Q: How does a small helical binder grip a site that mixes greasy side chains, which favor burial, with charged ones, which favor water? The target is a phage XkdN-like protein from Negativicutes.

Target sequence: MNLAEALLAADAGKVMKKATKDFEVKRLSGIIGEPFLLHLCQIPSRRVREIQDGAVKFDRNNKPVGADTYKLQIMLLVDGITNKDFDNREVLKHYGAGTRKDLFEKLFNAGEIADIAEQITELCGFGGEQGAAKVEEVKN

Starting 66-residue minibinder: NKMTREERITAERNRSDFQALADERLRLSQEAKRAGDSEAAAGYKGEHIAYRLIVLRIESDLRAAA

Predicted structure:
């Protein structure tokens, strides 16, 4: 059976299922008195590329000319956090936020944004097991 | 589809340069943490992660062209 025949026989829902995980923001858990859990989901590969292209520019020779590292991080949060609570207009209004991006910038400090972005990157398959293994090997 | 020799040399150089930036930011994050400057440490960690993402994209491009 060739690849096309295998894909046609497969359950599309199982094949296209996105990787997910929950991530606790411990500082906010302490403030609200219960676990503040983000539902993180892998971002489609095409969308990750769009986010990168919008923040990093390469010239015609594939040379980087600049990077907005904060924009990379925050846009990963915007697309990778799936909790519907952050689409609630009353929540947005309560925090004076016009968009999900504004809300996340108000809710999370720089360290939390970096940590959440790291988790989303791992779900997208860029920093997975190999990245974690390298960090542990360098530990001592 | 195949990457030219010149394109590959450029991609490898860019990967090296961004990796150096990522390593430097990690080092700065660890130094700031030891100094008790948690805000600076968080900022440097975020920069480290962003540069790592760029490195991973370049590595992906290099693999696809191999």
């Amino acid at each position: 059976m060739n690849l096309a025949e295998a894909l046609l026989a497969a359950d599309a829902g199982k094949v296209m299922k996105k990787a997910t995980k929950d991530f606790e923001v411990k500082r906010l858990s302490g403030i609200i008195g219960e676990p503040f859990l983000l539902h993180l989901c892998q971002i489609p590969s095409r969308r990750v590329r769009e986010i990168q292209d919008g923040a990093v520019k390469f010239d015609r020779n594939n040379k980087p000319v600049g990077a907005d590292t904060y924009k990379l991080q925050i846009m990963l949060l915007v697309d990778g956090i799936t909790n519907k609570d952050f689409d609630n207009r009353e929540v947005l209004k309560h925090y004076g936020a016009g968009t999900r991006k504004d809300l996340f910038e108000k809710l999370f400090n720089a360290g939390e944004i970096a940590d959440i972005a790291e988790q989303i990157t791992e779900l997208c398959g860029f920093g997975g097991e190999q990245g974690a293994a390298k960090v542990e090997e360098v530990k001592n | 589809n195949k990457m030219t020799r010149e394109e590959r040399i450029t991609a490898e150089r860019n990967r090296s340069d961004f990796q150096a930036l990522a390593d430097e930011r990690l080092r700065l994050s660890q130094e700031a943490k030891r100094a008790g400057d948690s805000e600076a440490a968080a900022g440097y960690k975020g920069e480290h992660i962003a540069y790592r993402l760029i490195v991973l994209r370049i590595e992906s491009d290099l693999r696809a062209a191999a």

A: We can compare candidates, each made by replacing binder residues in the incumbent, the best design so far. All structures and binding changes here are computed, not measured.

Q: Could Ala42Val + Gly46Val give a tighter hold? In the binder's second helix, Ala42 rests on target Ala110, and Gly46 has a backbone hydrogen bond with target Gln73.

A: No, the predicted hold is looser, with no reliable placement on the target. Branched valines may crowd a close approach, though neither is tested alone.

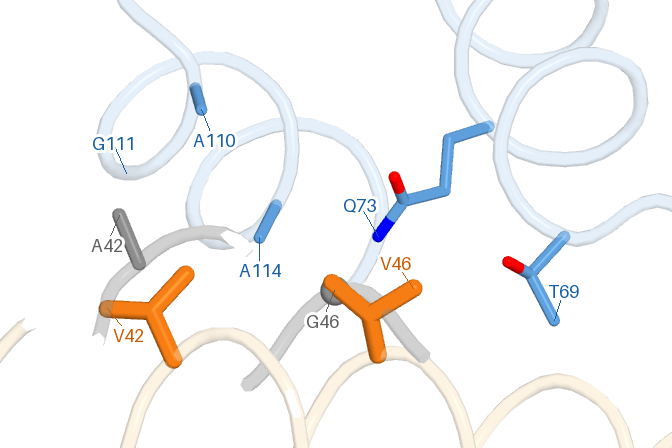
Ala42Val + Gly46Val, with old side chains gray, new ones orange, and target Thr69, Gln73, Ala110, Gly111 and Ala114 blue. Here and below, any dashes link polar atoms that lie close in one sampled model; the text follows the consensus of the predictions, so the two can differ.

Q: What's the binding outcome of Ala42Glu alone, at that contact with target Ala110?

A: A predicted reduction, with the docking uncertain. The added carboxylate may be repelled by target Asp115 nearby.

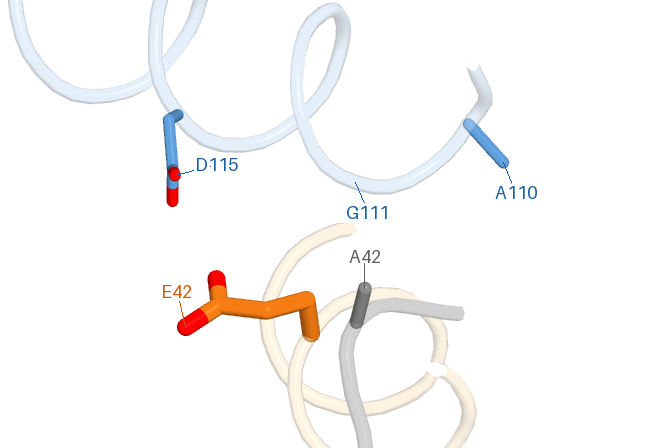
Ala42Glu beside target Ala110, Gly111 and Asp115.

Q: Does Arg52Glu + Leu53Glu bring stronger binding? Farther along that helix, Arg52 has no steady partner, while Leu53 nestles against target Gln52, Leu76 and Phe126.

A: No, modelled binding weakens, and no dependable arrangement emerges. Putting a charge into leucine's largely nonpolar seat is probably costly, though Glu52 could contribute.

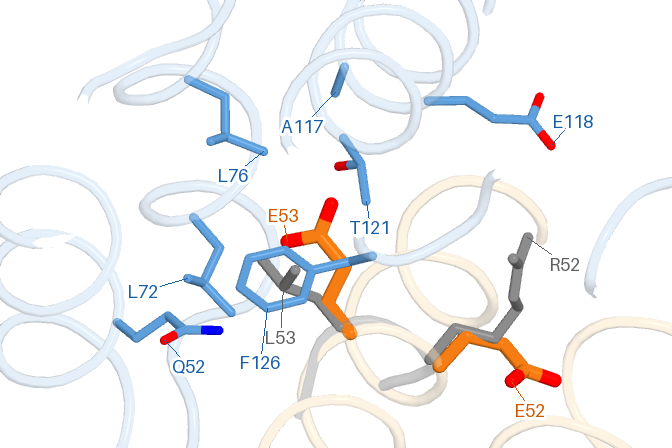
Arg52Glu + Leu53Glu overlaid on the incumbent's pose, near target Gln52, Leu76, Thr121 and Phe126.

Q: I only have budget for improvements. Does Glu39Leu + Ala42Lys qualify? In the second helix, Glu39 lacks a lasting contact, and Ala42 meets target Ala110.

A: It doesn't; predicted binding goes down. The placement is too uncertain for contacts to explain why.

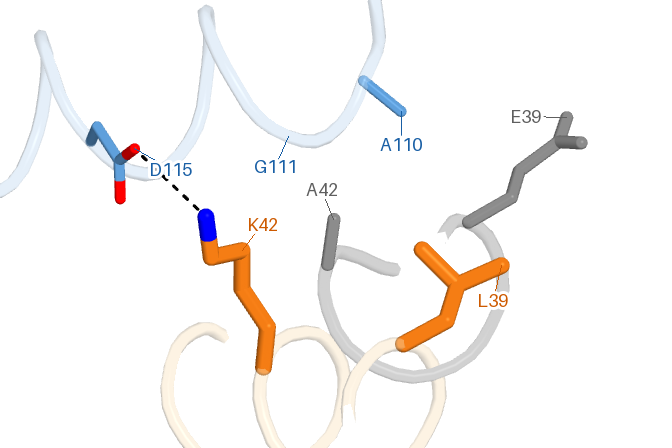
Glu39Leu + Ala42Lys with target Ala110, Gly111 and Asp115.

Q: Which way does affinity move with Lys45Asp + Ile49Ala? On the same helix, Lys45 forms salt bridges with target Asp115 and Glu118, and Ile49 leans on that glutamate.

A: Downward in the prediction, without a trustworthy complex. Aspartate probably turns attraction into repulsion, while alanine offers less packing surface.

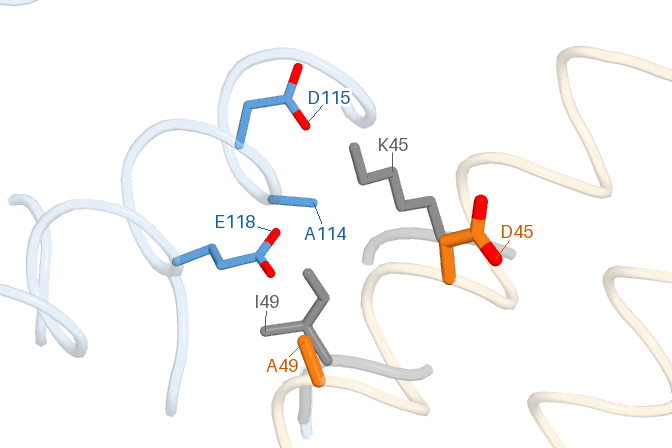
Lys45Asp + Ile49Ala beside target Ala114, Asp115 and Glu118.

Q: Could Leu26Lys tighten the hold? Leu26 sits in the binder's first helix, with no consistent target contact.

A: Yes, the predicted hold is far tighter, making this the incumbent. Lys26 forms salt bridges with target Glu118 and Glu122, so charge matching is the likely reason. The binder also shifts: Lys45 gains packing against target Ala114 and Glu118, and Ile49 against target Ala117. Binder Asn14, Gly46 and Ala50 lose their respective interactions with target Pro64, Gln73 and Thr69.

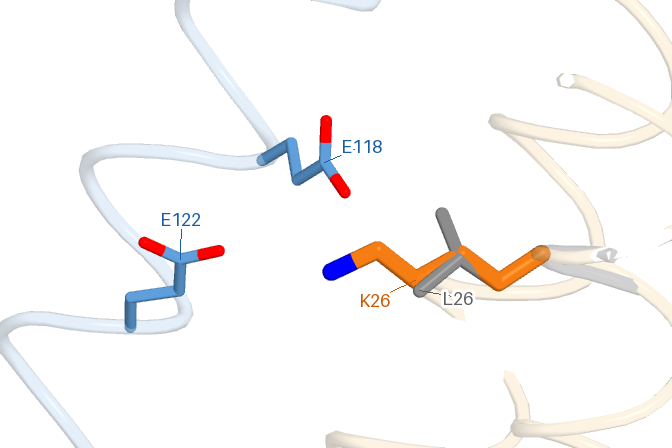
Leu26Lys near target Glu118 and Glu122, with the old binder overlaid on the new pose.

Q: What comes of Lys45Asp + Asp61Trp? Lys45 pairs with target Asp115 and Glu118; Asp61, late in the second helix, pairs with target Arg49.

A: A large predicted reduction, with no convincing docking. Both replacements remove a complementary charge, so either could be responsible.

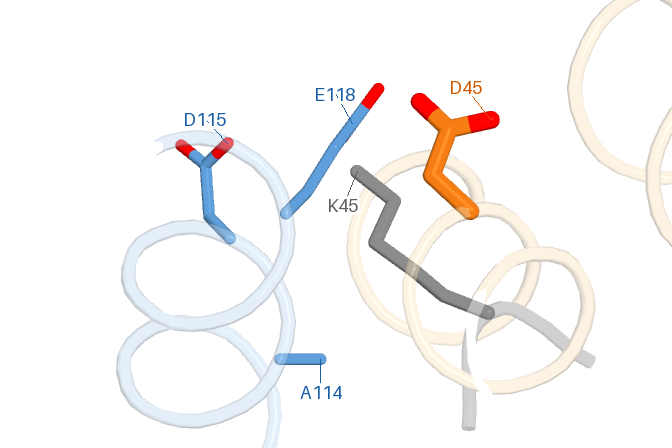
Lys45Asp with target Ala114, Asp115 and Glu118.

Q: Does Lys26Tyr + Gly46Thr bind more strongly than the incumbent? Lys26 bridges target Glu118 and Glu122, while Gly46 now only grazes target Thr69 and Gln73.

A: No, computed binding weakens sharply, leaving the geometry unresolved. Tyrosine cannot supply lysine's charge, and threonine may need room that glycine does not.

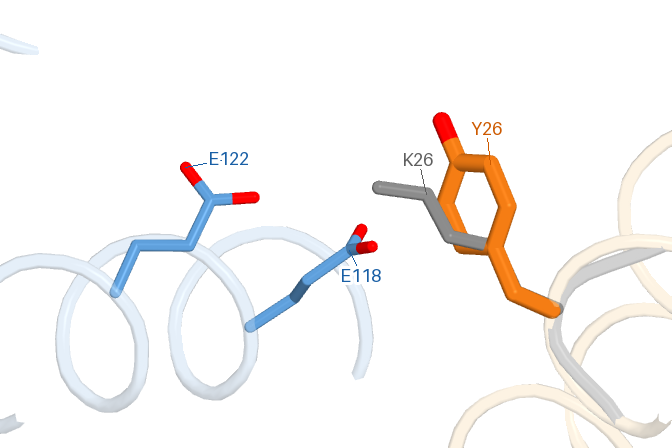
Lys26Tyr overlaid on the incumbent's pose, beside target Glu118 and Glu122.

Q: Does His48Tyr + Ile54Leu earn a place in my budget? These second-helix residues touch target Glu118 and Pro64, respectively.

A: It does; predicted binding goes up, and both replacements carry forward. Tyr48 keeps the packing and hydrogen-bonds to target Glu122, which loses its bridge to binder Lys26. Leu54 reaches target Phe58 as well as Pro64, and binder Arg57 also meets that phenylalanine. The hydrogen bond, the broader packing or both may account for the gain.

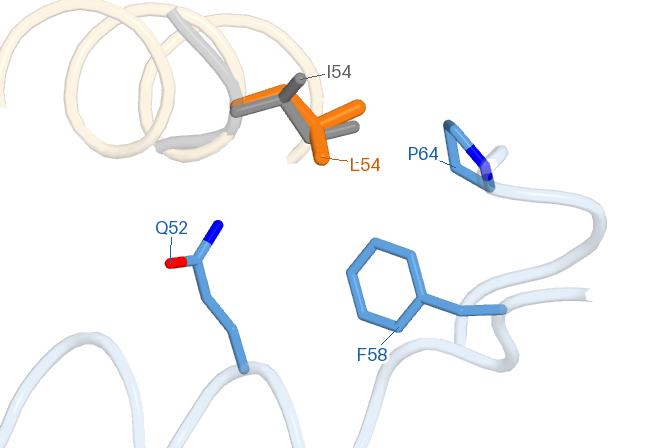
Ile54Leu among target Gln52, Phe58 and Pro64.

Q: Where does affinity go with Lys45Arg + Leu53Ile? Lys45 bridges target Asp115 and Glu118. Leu53 lies against target Gln52, Leu76 and Thr121, with a backbone hydrogen bond to the glutamine.

A: Steeply downward, as modelled, with no reliable binding mode. Charge and hydrophobicity are preserved, which suggests that shape matters at one or both positions.

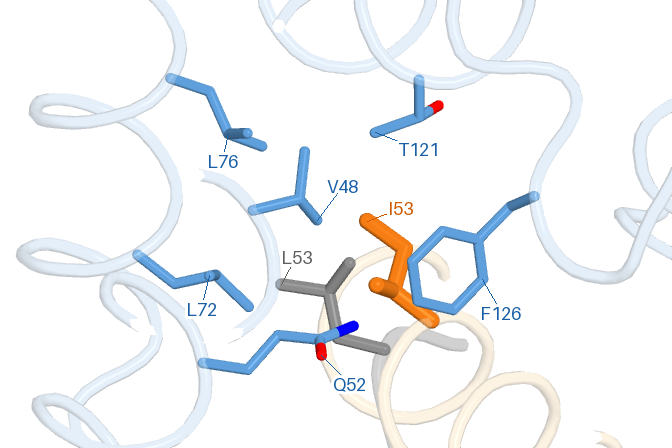
Leu53Ile amid target Val48, Gln52, Leu72, Leu76, Thr121 and Phe126.

Q: Could Gly46Met + Leu53Phe grip more tightly? Gly46 skims target Thr69 and Gln73, and Leu53 occupies that seat by target Leu76.

A: No, a far looser grip is expected, and the fit is undetermined. Both replacements add bulk, perhaps more than the surface accommodates.

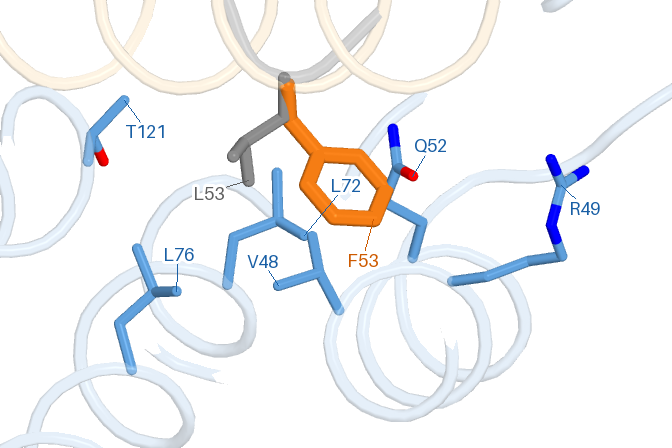
Leu53Phe overlaid on the incumbent's pose, near target Val48, Gln52, Leu72, Leu76 and Thr121.

Q: What's the outcome of Arg52Tyr? Arg52 now rests against target Thr121.

A: No meaningful shift is predicted, so the incumbent stays. Tyr52 touches target Thr121 and Glu122, and binder Lys26 regains its bridge to the latter. Binder Ile49 trades target Gln73 for Thr121, while binder Leu53 adds target Val48. Extra contacts evidently need not add predicted strength.

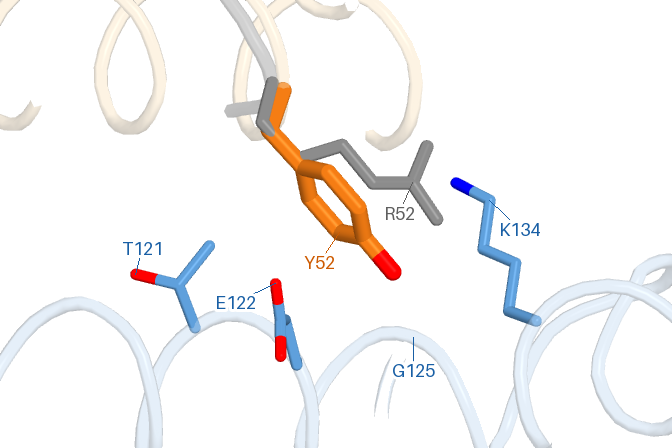
Arg52Tyr with target Thr121, Glu122, Gly125 and Lys134.

Q: Does Asp61Trp + Arg63His strengthen binding? Near the binder's end, Asp61 pairs with target Arg49, and Arg63 brushes target Ser45 and Gly128.

A: No, predicted binding weakens greatly. Neither new residue keeps a steady contact. The lost salt bridge is a plausible cause, although Asp61Trp never appears alone.

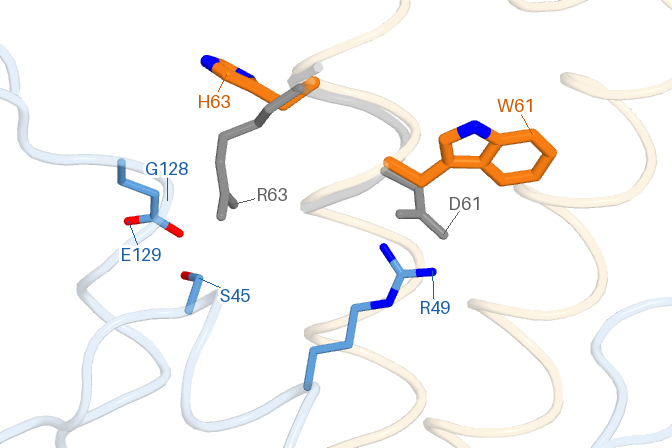
Asp61Trp + Arg63His with target Ser45, Arg49, Gly128 and Glu129.

Q: Is Lys45Arg + Leu56Ala worth my budget? Lys45 engages target Ala114, Asp115 and Glu118; Leu56, on the same helix, covers target Cys124 and Gly125.

A: It isn't; computed binding drops a long way, with no credible placement. Arginine's broad tip may fit poorly, or alanine may leave that patch uncovered.

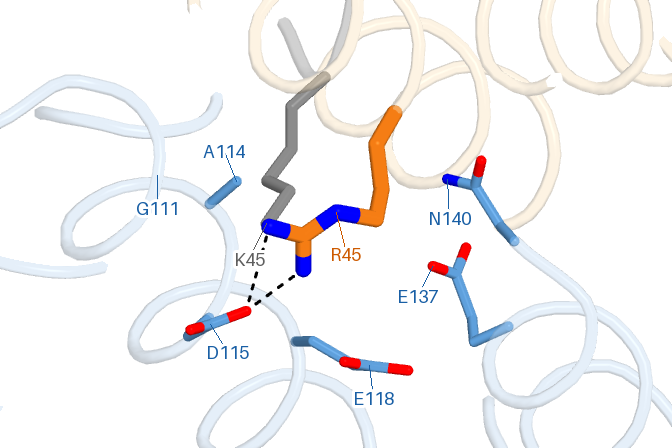
Lys45Arg near target Gly111, Ala114, Asp115 and Glu118.

Q: Which direction does affinity take with Arg52Asp, at the contact with target Thr121?

A: Far downward in the prediction, and the new contacts are unclear. Since neutral tyrosine is tolerated, the trouble is probably a negative charge near target Glu122, or aspartate's poor helix-forming tendency.

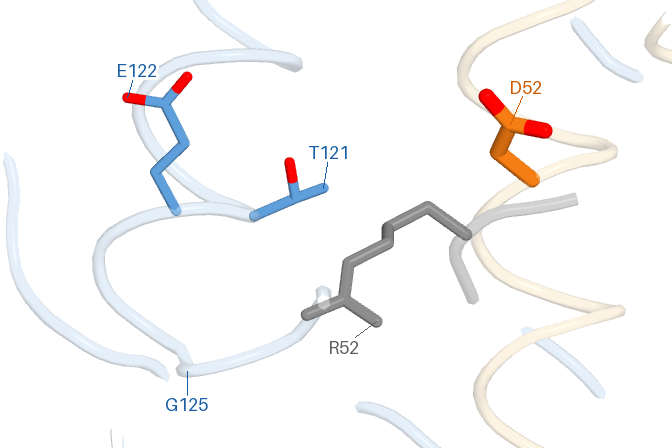
Arg52Asp beside target Thr121, Glu122 and Gly125.

Q: Could Ala50Leu + Arg52Leu give a tighter hold? Midway along the second helix, Ala50 scarcely reaches target Thr69 and Leu72, while Arg52 meets target Thr121.

A: No, the modelled hold stays similar, and neither is kept. Leu50 settles against target Ala67, Thr69 and Leu72, and Leu52 retains target Thr121. The contacts don't explain why the added packing brings no gain.

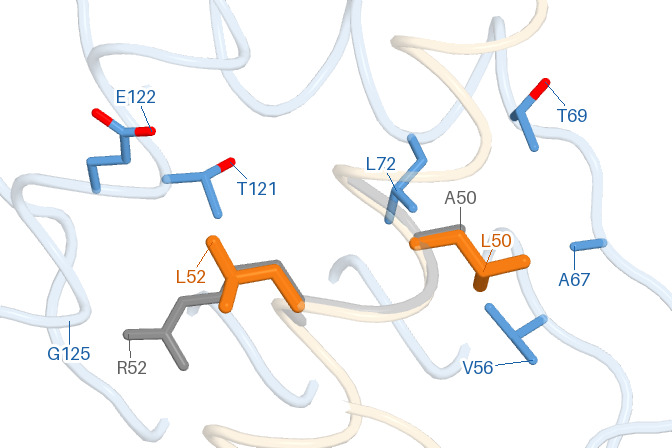
Ala50Leu + Arg52Leu with target Val56, Ala67, Thr69, Leu72 and Thr121.

Q: What's the binding outcome of Lys45Glu + Leu53Phe? Lys45 pairs with target Asp115 and Glu118, and Leu53 sits among target Gln52, Leu76 and Thr121.

A: A large predicted reduction, with no clear position for the binder. Glutamate would face two like charges, and the phenylalanine ring may be too wide for leucine's seat; either could explain the loss.

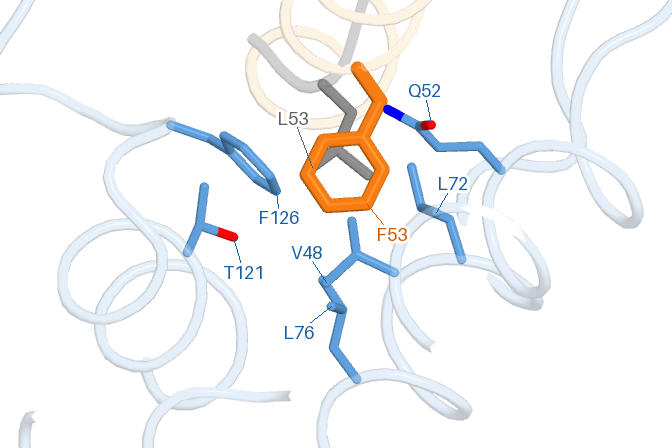
Leu53Phe among target Val48, Gln52, Leu72, Leu76, Thr121 and Phe126.

Q: Does Ala42Arg + Ala50Phe bring stronger binding than the incumbent's? Ala42 lightly touches target Ala110, Gly111 and Ala114, as Ala50 does target Thr69 and Leu72.

A: Yes, stronger binding is predicted, and both are kept. Arg42 lies against target Ala110, Phe50 spans target Val56, Pro64, Ala67 and Leu72, and binder Lys26 recovers its bridge to target Glu122. The ring may fill this nonpolar patch better than leucine, but arginine's share cannot be separated.

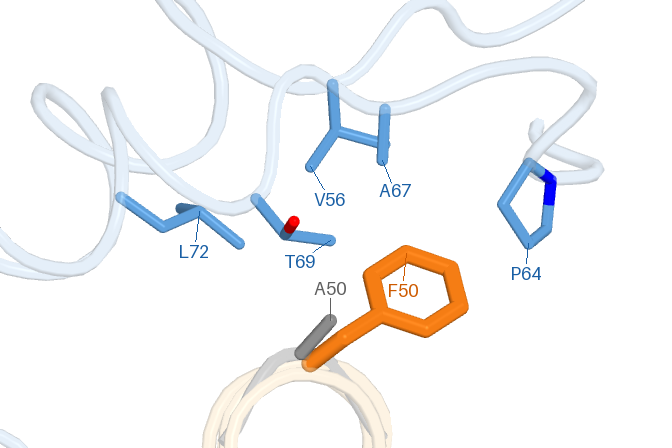
Ala50Phe with target Val56, Pro64, Ala67, Thr69 and Leu72.

Q: Which design comes out best overall?

A: That last candidate, which carries Leu26Lys + Ala42Arg + His48Tyr + Ala50Phe + Ile54Leu. It is predicted to bind far better than the starting design, and its interface is modelled with confidence.

Final sequence: NKMTREERITAERNRSDFQALADERKRLSQEAKRAGDSEAARGYKGEYIFYRLLVLRIESDLRAAA

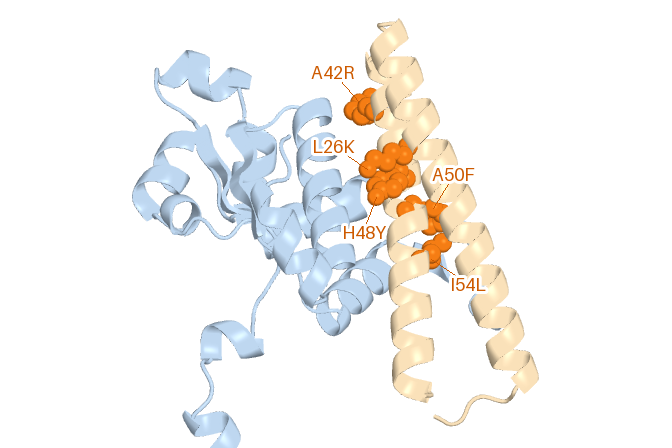
The whole final complex, with the target pale blue, the binder pale orange, and side chains that differ from the start as orange spheres.

Q: So what does this target want from a binder?

A: The predictions favor a nonpolar center flanked by matched charges. Binder Lys26 and Lys45 face the acidic stretch of target Asp115, Glu118 and Glu122, and Leu26Lys is the only replacement that helps when tried by itself. Toward the binder's end, Arg57 and Asp61 pair with target Asp53 and Arg49, respectively.

Between them, the favored side chains are hydrophobic: binder Phe50 and Leu54, joined by Phe18, around target Pro64; binder Ile49 on target Ala117; binder Leu53 by target Gln52 and Leu76; and binder Leu56 over target Cys124 and Gly125. Binder Tyr48 and Arg42 add packing against target Glu118 and Ala110, though each arrives as half of a pair. Binder position 52 appears to accept arginine, tyrosine or leucine.

The predictions argue against acidic residues at binder positions 42, 45, 52 and 53. They also caution against enlarging Gly46, trimming Ile49 or Leu56, giving up Asp61, or swapping Lys45 or Leu53 even for close relatives, although those warnings rest on paired replacements.